Q: The target is a CENP-V/GFA domain-containing protein from leotiomyceta, with this sequence: MPLSGSCMCGAIAYKSTSDPAVTALCHCLDCQKWTGGPYTTNAVVPEDSFSVTKGTPKHCDITGASGKNNRHFFCPDCGSSLYTRLDVMPGNIVIKAGGLDEGKTNLNNKIDVEFYCRDRLDFVKPIEGAKQEHLFG

The starting minibinder is: SIPELRSALDMVERILSARRAGRGESVQDLRIAIVIVGLILSKSPDARLRELAQRGFEEKRRMTADELYDLFEEIERTLREVLARN

Predicted structure:
């Protein structure tokens, strides 16, 4: 069964025919600002497995800390964060897992890695079993 | 899965191709890439791919750019062998 996700208002939907290759939290300051929360939850899937099935996301390009482009896709009507294309990860889509449907936001209770752990807020505890990366690498 | 490994191979091929074209990546960008590729490889049933991932995770900060490229070349060869059997 493919993964599916959508924005809050329902104007945009997407799917992935692959399970996440990587699951991650990113604690960086950009992710905090983007979400208004402590981190992003991320599911990395191959681009060939991913499609937008309804609506047209808008994007915003941000130069990341690495100097590489970070293209963030969101719903223009409701603002929901949907997915990102990163120049540092060519051929992959980074789904913002909060938009996944049918309880899949939990990512099967498995996070492979936490990135930018130097920026983790003090009230957030490290996830046992996940790799802890100081920065993006 | 095959799509995940194909995606990892695509990333590695682009990295190696850029070097051959004189557009080599910084050591920091190579460290980022080895973590991402390594996370994909670490989920493979193939023990050689998992071992390469572990080497990248443990050694990336002690490697020069040339050593990281050598590791990516080894990863490319191993990925091609694994994918050719499927």
């Amino acid at each position: 069964m493919p993964l599916s996700g959508s924005c809050m208002c329902g104007a945009i939907a997407y799917k992935s025919t692959s399970d996440p290759a990587v699951t991650a939290l990113c604690h960086c300051l950009d992710c905090q600002k983007w979400t208004g929360g402590p981190y992003t939850t991320n599911a990395v899937v191959p681009e060939d497995s991913f499609s937008v099935t309804k609506g047209t996301p808008k994007h915003c390009d941000i130069t990341g800390a690495s100097g590489k482009n970070n293209r963030h896709f969101f719903c223009p009507d409701c603002g929901s964060s949907l997915y990102t294309r990163l120049d540092v990860m060519p051929g992959n889509i980074v789904i913002k897992a909060g938009g996944l449907d049918e309880g899949k936001t939990n990512l099967n209770n498995k996070i492979d890695v936490e990135f930018y752990c130097r920026d983790r807020l003090d009230f957030v505890k490290p996830i046992e079993g996940a790799k802890q990366e100081h920065l993006f690498g | 899965s095959i799509p995940e490994l194909r995606s990892a191979l695509d990333m590695v091929e682009r990295i190696l191709s850029a070097r051959r074209a004189g557009r080599g990546e910084s050591v920091q960008d190579l460290r980022i890439a080895i973590v991402i590729v390594g996370l994909i490889l670490s989920k493979s049933p193939d023990a050689r791919l998992r071992e390469l991932a572990q080497r990248g995770f443990e050694e990336k900060r002690r490697m020069t750019a040339d050593e990281l490229y050598d590791l990516f070349e080894e990863i490319e060869r191993t990925l091609r062998e694994v994918l050719a059997r499927n």

A: Every structure described here, and every rise, fall or lack of change in binding, is computed rather than measured.

Q: Binder R61, in helix 3, hydrogen-bonds to the backbone of target G137. Does R61H compromise recognition of the target?

A: No, predicted recognition is unaffected, so the starting design remains the reference, the best so far. H61 has no steady partner, and binder D29 loses its salt bridge to target K68. Neither link seems essential.

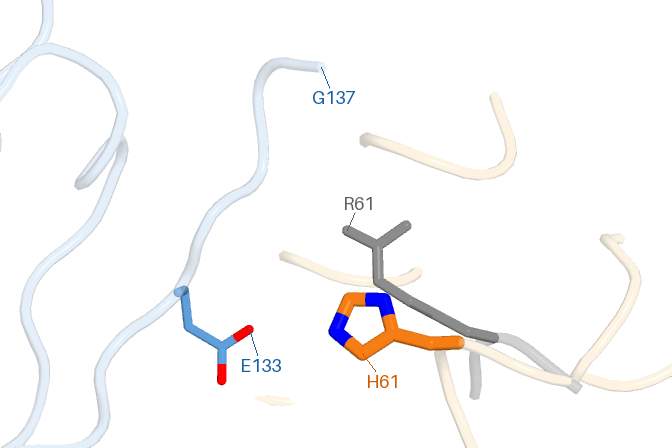
R61H beside target E133 and G137, with the old side chain gray, the new one orange and target residues blue. In every panel, a dashed line is a polar contact in that particular model; a bond that most other predictions lack is treated as absent in the text.

Q: Binder I36, in helix 2, rests against target M89 and F136. Relative to the reference, is the I36R variant a tighter or a looser binder?

A: Looser, by prediction, and it is set aside. No reliable bound arrangement emerges, but burying a charge among these nonpolar side chains would probably be costly.

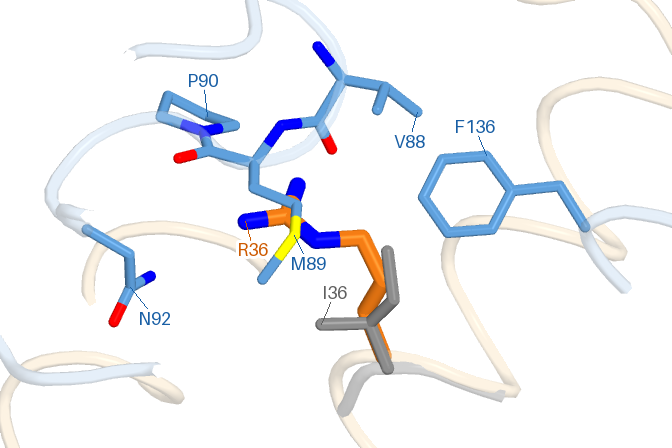
I36R laid onto the reference's pose, near target V88, M89 and F136.

Q: Would I36M at that same position disrupt binding, together with F57D in helix 3, where the binder's ring lies against target K131?

A: No, modelled binding looks undisturbed, and the reference stands. M36 touches target V22, M89 and F115, suggesting that another nonpolar side chain suits this patch. D57 forms a salt bridge with target K131 but sits near the like charge of target E133, effects that may cancel.

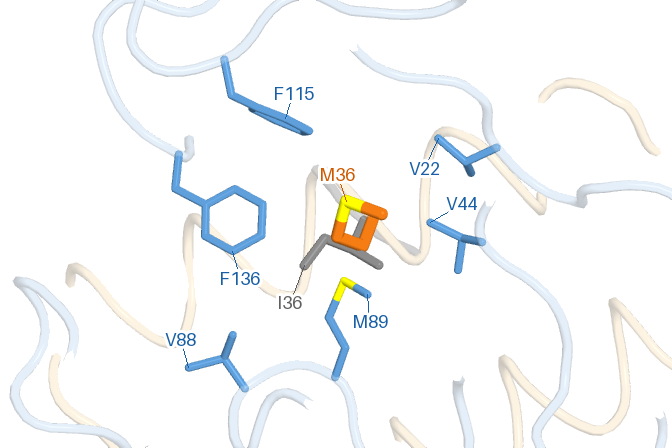
I36M among target V22, M89, F115 and F136.

Q: In helix 2, binder I32 touches target V88 and F136, while binder K43 hydrogen-bonds to the backbone of target A21 and forms a salt bridge with target D112. Would a variant with I32V and K43I bind better or worse than the reference?

A: Worse, the prediction says, so neither is kept. Its placement on the target is uncertain. Valine offers less nonpolar surface and isoleucine cannot make lysine's polar bonds, so either substitution could be responsible.

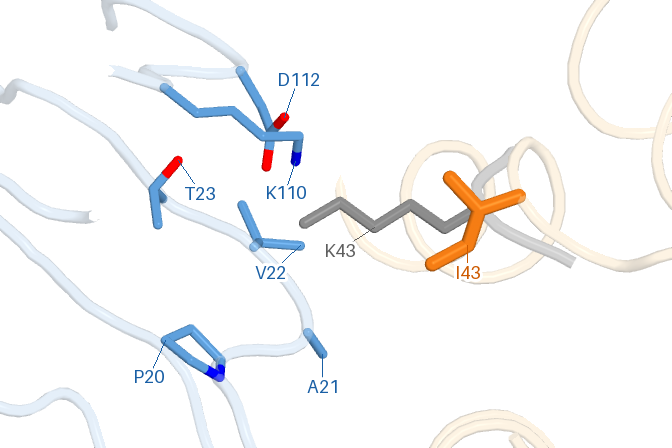
K43I near target A21, K110 and D112.

Q: Binder R14, in helix 1, leans on target P90. Does R14N, combined with K43P at the lysine just described, make this a weaker binder?

A: Yes, it is predicted to be weaker, and the pair is dropped. There is no dependable complex to inspect. Proline removes the lysine's charge and may distort helix 2, though a cost from R14N cannot be excluded.

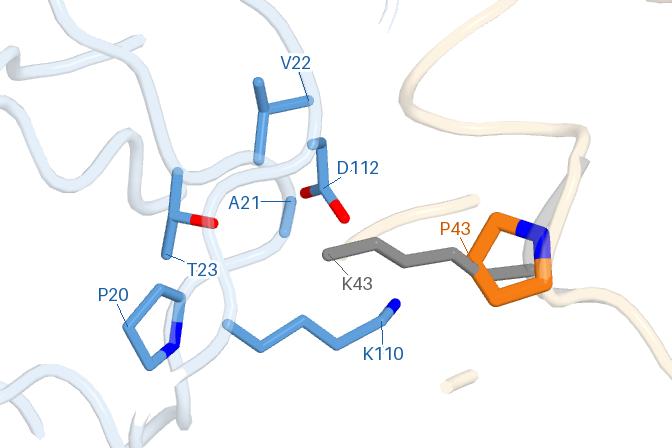
K43P laid onto the reference's pose, near target A21, K110 and D112.

Q: If the reference acquires only K43R, at that link to target A21 and D112, which direction would binding move?

A: Probably nowhere; computed binding stays flat and the reference is retained. R43 preserves both the backbone hydrogen bond and the salt bridge, which likely explains why one long, positive side chain can replace the other.

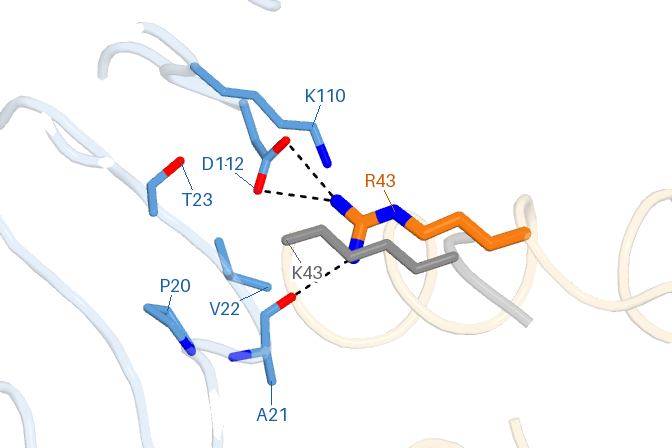
K43R beside target A21, K110 and D112.

Q: Binder P3, in helix 1, only grazes target S18, P46 and S49. Does P3E compromise recognition when paired with R61H, at the hydrogen bond to target G137?

A: No, recognition is expected to be unaffected, and neither is carried forward. E3 just brushes target S18, and H61 again lacks a lasting contact. Both positions appear peripheral.

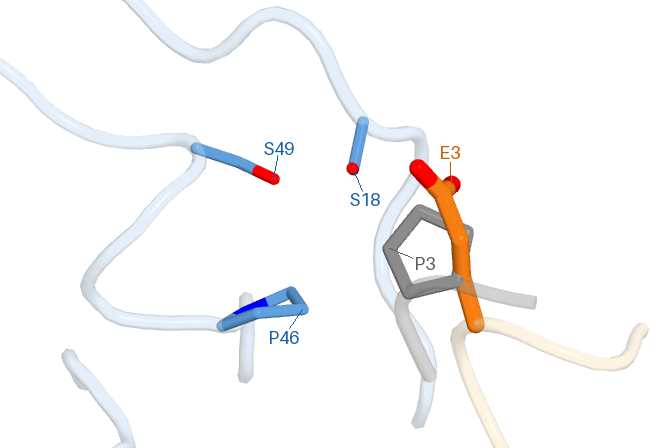
P3E near target S18, P46 and S49.

Q: Binder K60, in helix 3, forms a salt bridge with target E133 and touches target G137. With K60R, plus R14Y opposite target P90, is the variant tighter or looser?

A: Neither; predicted affinity matches the reference, which stays. Y14 lies against target D87 and P90, while R60 keeps the salt bridge but leaves target G137. Binder M11 also loses target P90, so gains and losses may balance.

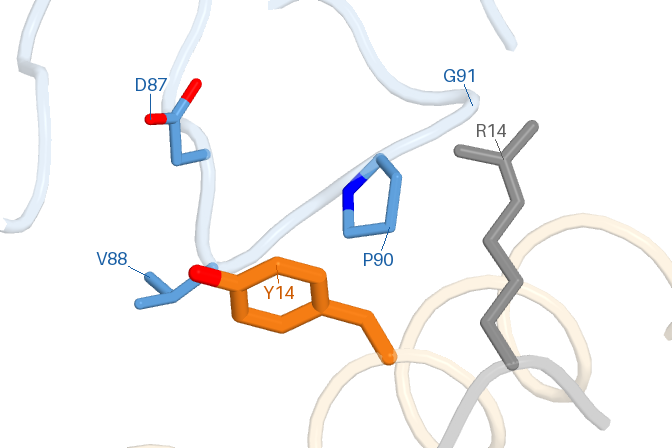
R14Y beside target D87, V88, P90 and G91.

Q: In helix 1, binder S7 touches target P46 and hydrogen-bonds to target N92, and binder M11 meets target M89 and P90. Would S7L with M11V disrupt binding?

A: No, binding looks undisturbed in the model, so the reference holds. L7 trades the hydrogen bond for packing against target P46 and N92, while the shorter V11 hardly reaches the target. A gain at one position could be masking a loss at the other.

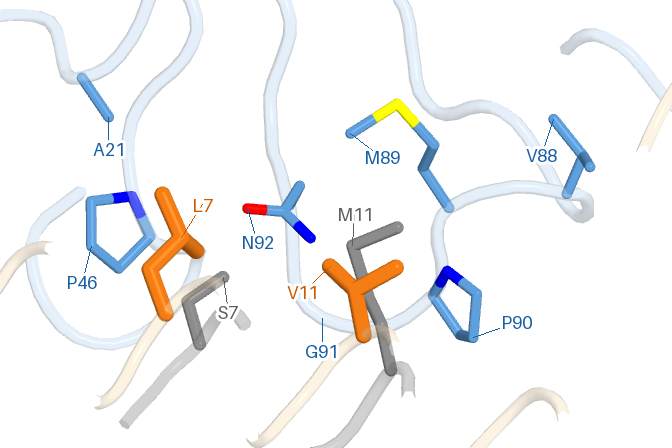
S7L and M11V with target P46, M89, P90 and N92.

Q: Would R14V alone, at the contact with target P90, bind better or worse than the reference?

A: Neither; it is predicted to be about the same and is not adopted. V14 still reaches target P90, so this contact apparently needs neither arginine's length nor its charge.

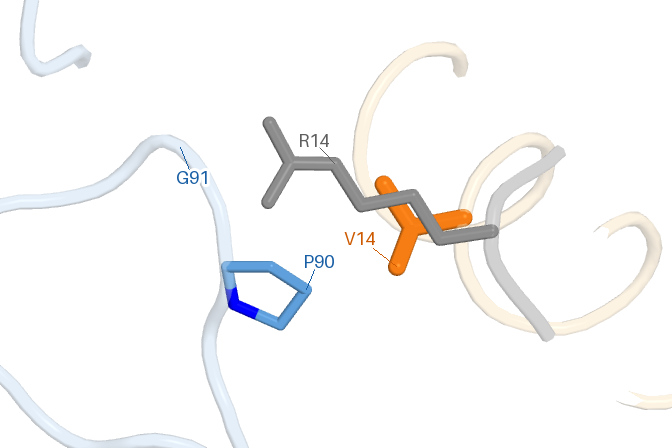
R14V next to target P90 and G91.

Q: Binder L39, in helix 2, sits against target V22 and V113, both in strands. Does L39I, together with S7V beside target P46 and N92, make this a weaker binder?

A: No, a stronger one by prediction, and this variant becomes the reference. V7 keeps target P46 without the hydrogen bond, and I39 touches target V22, D112 and V113. Nearby, binder I36 gains target F115, and binder I40 gains target A21 and V22. Helix 2 may fit more snugly, but some of these contacts also appear in neutral variants, and neither substitution can be credited alone.

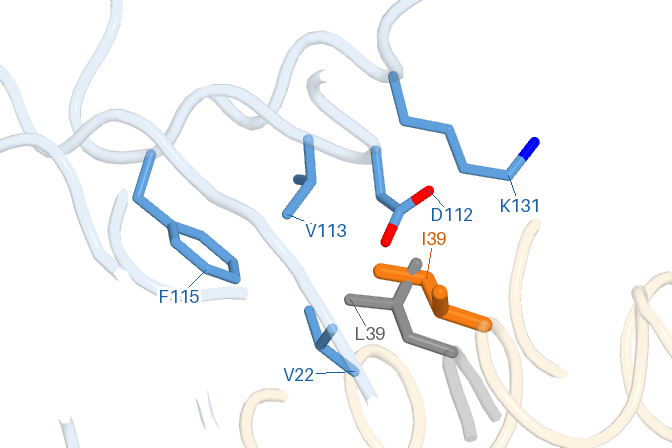
L39I among target V22, D112, V113 and F115.

Q: Binder R61 now only skims target H134, L135 and G137. If this new reference acquires R61H, which way would binding move?

A: Most likely nowhere; the estimate is flat, and R61 stays. H61 lightly brushes target L135 and F136, seemingly exchanging one marginal contact for another.

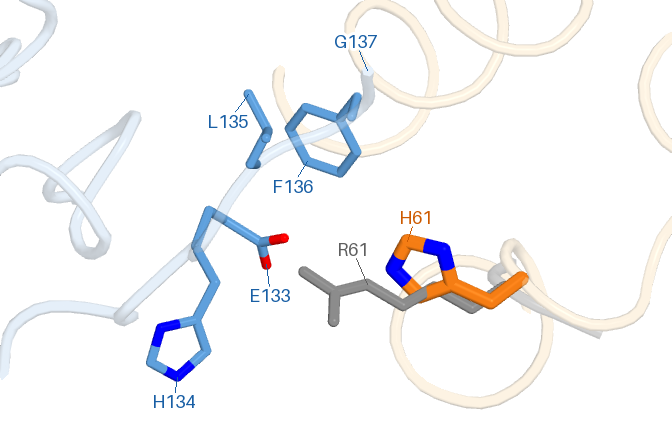
R61H near target H134, L135, F136 and G137.

Q: Does R61G, which removes that lightly engaged side chain altogether, compromise recognition?

A: No, computed recognition is unaffected, leaving the reference as it is. G61 makes no persistent contact, further evidence that this side chain contributes little.

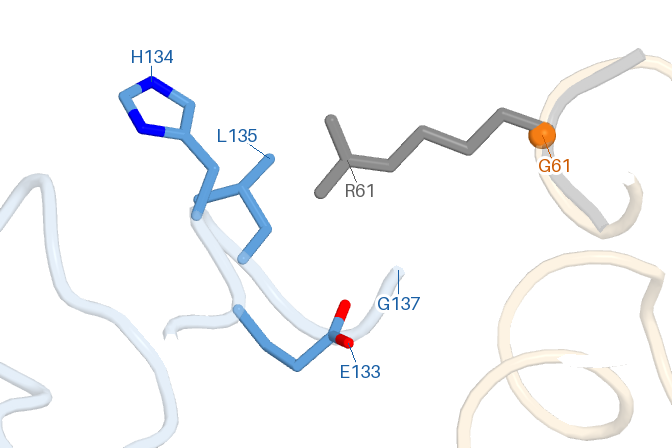
R61G near target E133, H134, L135 and G137.

Q: Binder I39 nestles against target V22, D112 and V113. Is the I39H variant a tighter or a looser binder than the reference?

A: Far looser, according to the prediction, so I39 stays. No trustworthy bound structure is available. A flat, polar ring plausibly fits badly against two valines that accommodate leucine or isoleucine.

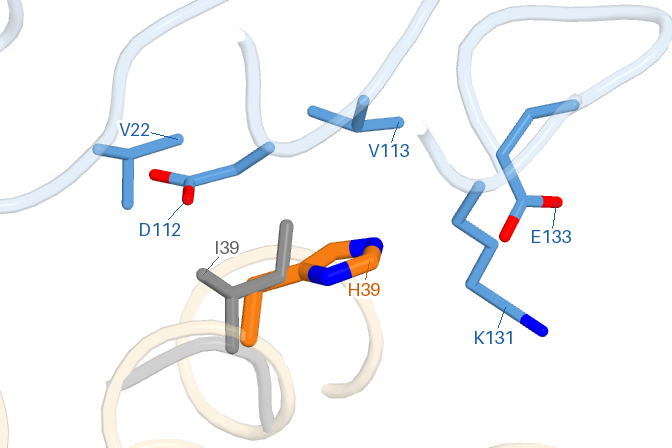
I39H with target V22, D112 and V113.

Q: Binder E4, in helix 1, touches target A21, and binder I32 now rests only on target F136. Would E4N with I32F disrupt binding?

A: No, the pair greatly enhances predicted binding and joins the reference. N4 still touches target A21, whereas F32 spreads across target V88, M89, F115 and F136. Binder D29 also regains its salt bridge with target K68. The larger ring filling a nonpolar hollow is an attractive explanation, although no variant separates it from E4N.

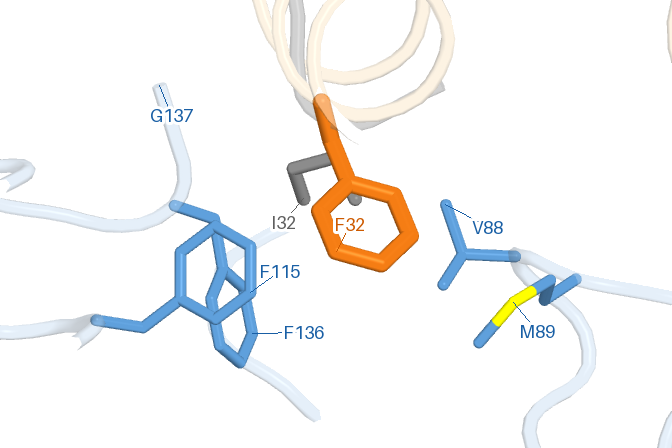
I32F among target V88, M89, F115 and F136.

Q: Binder A33, in helix 2, has no steady contact with the target. Would the A33L variant bind better or worse than the reference?

A: Better, in the prediction, and it becomes the reference. L33 reaches target V88, probably extending the nonpolar surface beside binder F32 where alanine is too short. The gain comes despite binder V35 losing touch with target E133.

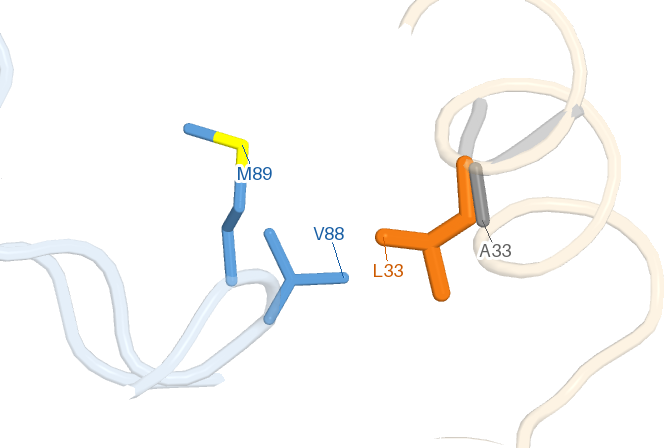
A33L beside target V88 and M89.

Q: Which design ranks best overall?

A: The one carrying E4N, S7V, I32F, A33L and L39I. It is predicted to bind far better than the start, with a confidently modelled interface. Its sequence is: SIPNLRVALDMVERILSARRAGRGESVQDLRFLIVIVGIILSKSPDARLRELAQRGFEEKRRMTADELYDLFEEIERTLREVLARN

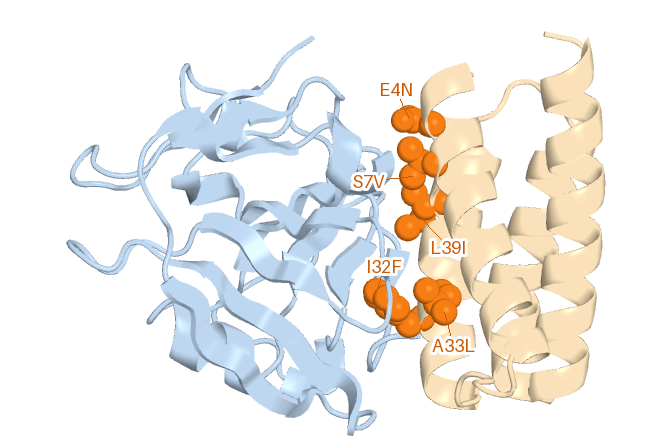
The whole final complex, with the target pale blue, the binder pale orange and side chains that differ from the start as orange spheres.

Q: What does this target want from a binder?

A: The predictions favor a broad nonpolar face on helix 2. Binder position 32 does well with an aromatic ring against target V88, M89, F115 and F136, and in the final model its backbone also hydrogen-bonds to that of target F136. Leucine at binder position 33 adds contact with target V88. Isoleucine or methionine suits binder position 36, and a branched aliphatic residue at 39 suits target V22 and V113.

Around that face, the favored designs keep lysine or arginine at binder positions 43 and 60, opposite target D112 and E133. Helix 1 adds packing through binder V7, M11 and R14, but seems more forgiving: binder positions 3 and 14, like 57 and 61 in helix 3, can change with little predicted effect.

The predictions argue against arginine at binder position 36 and especially histidine at 39. They also disfavor isoleucine or proline at 43, though that evidence comes only from paired substitutions.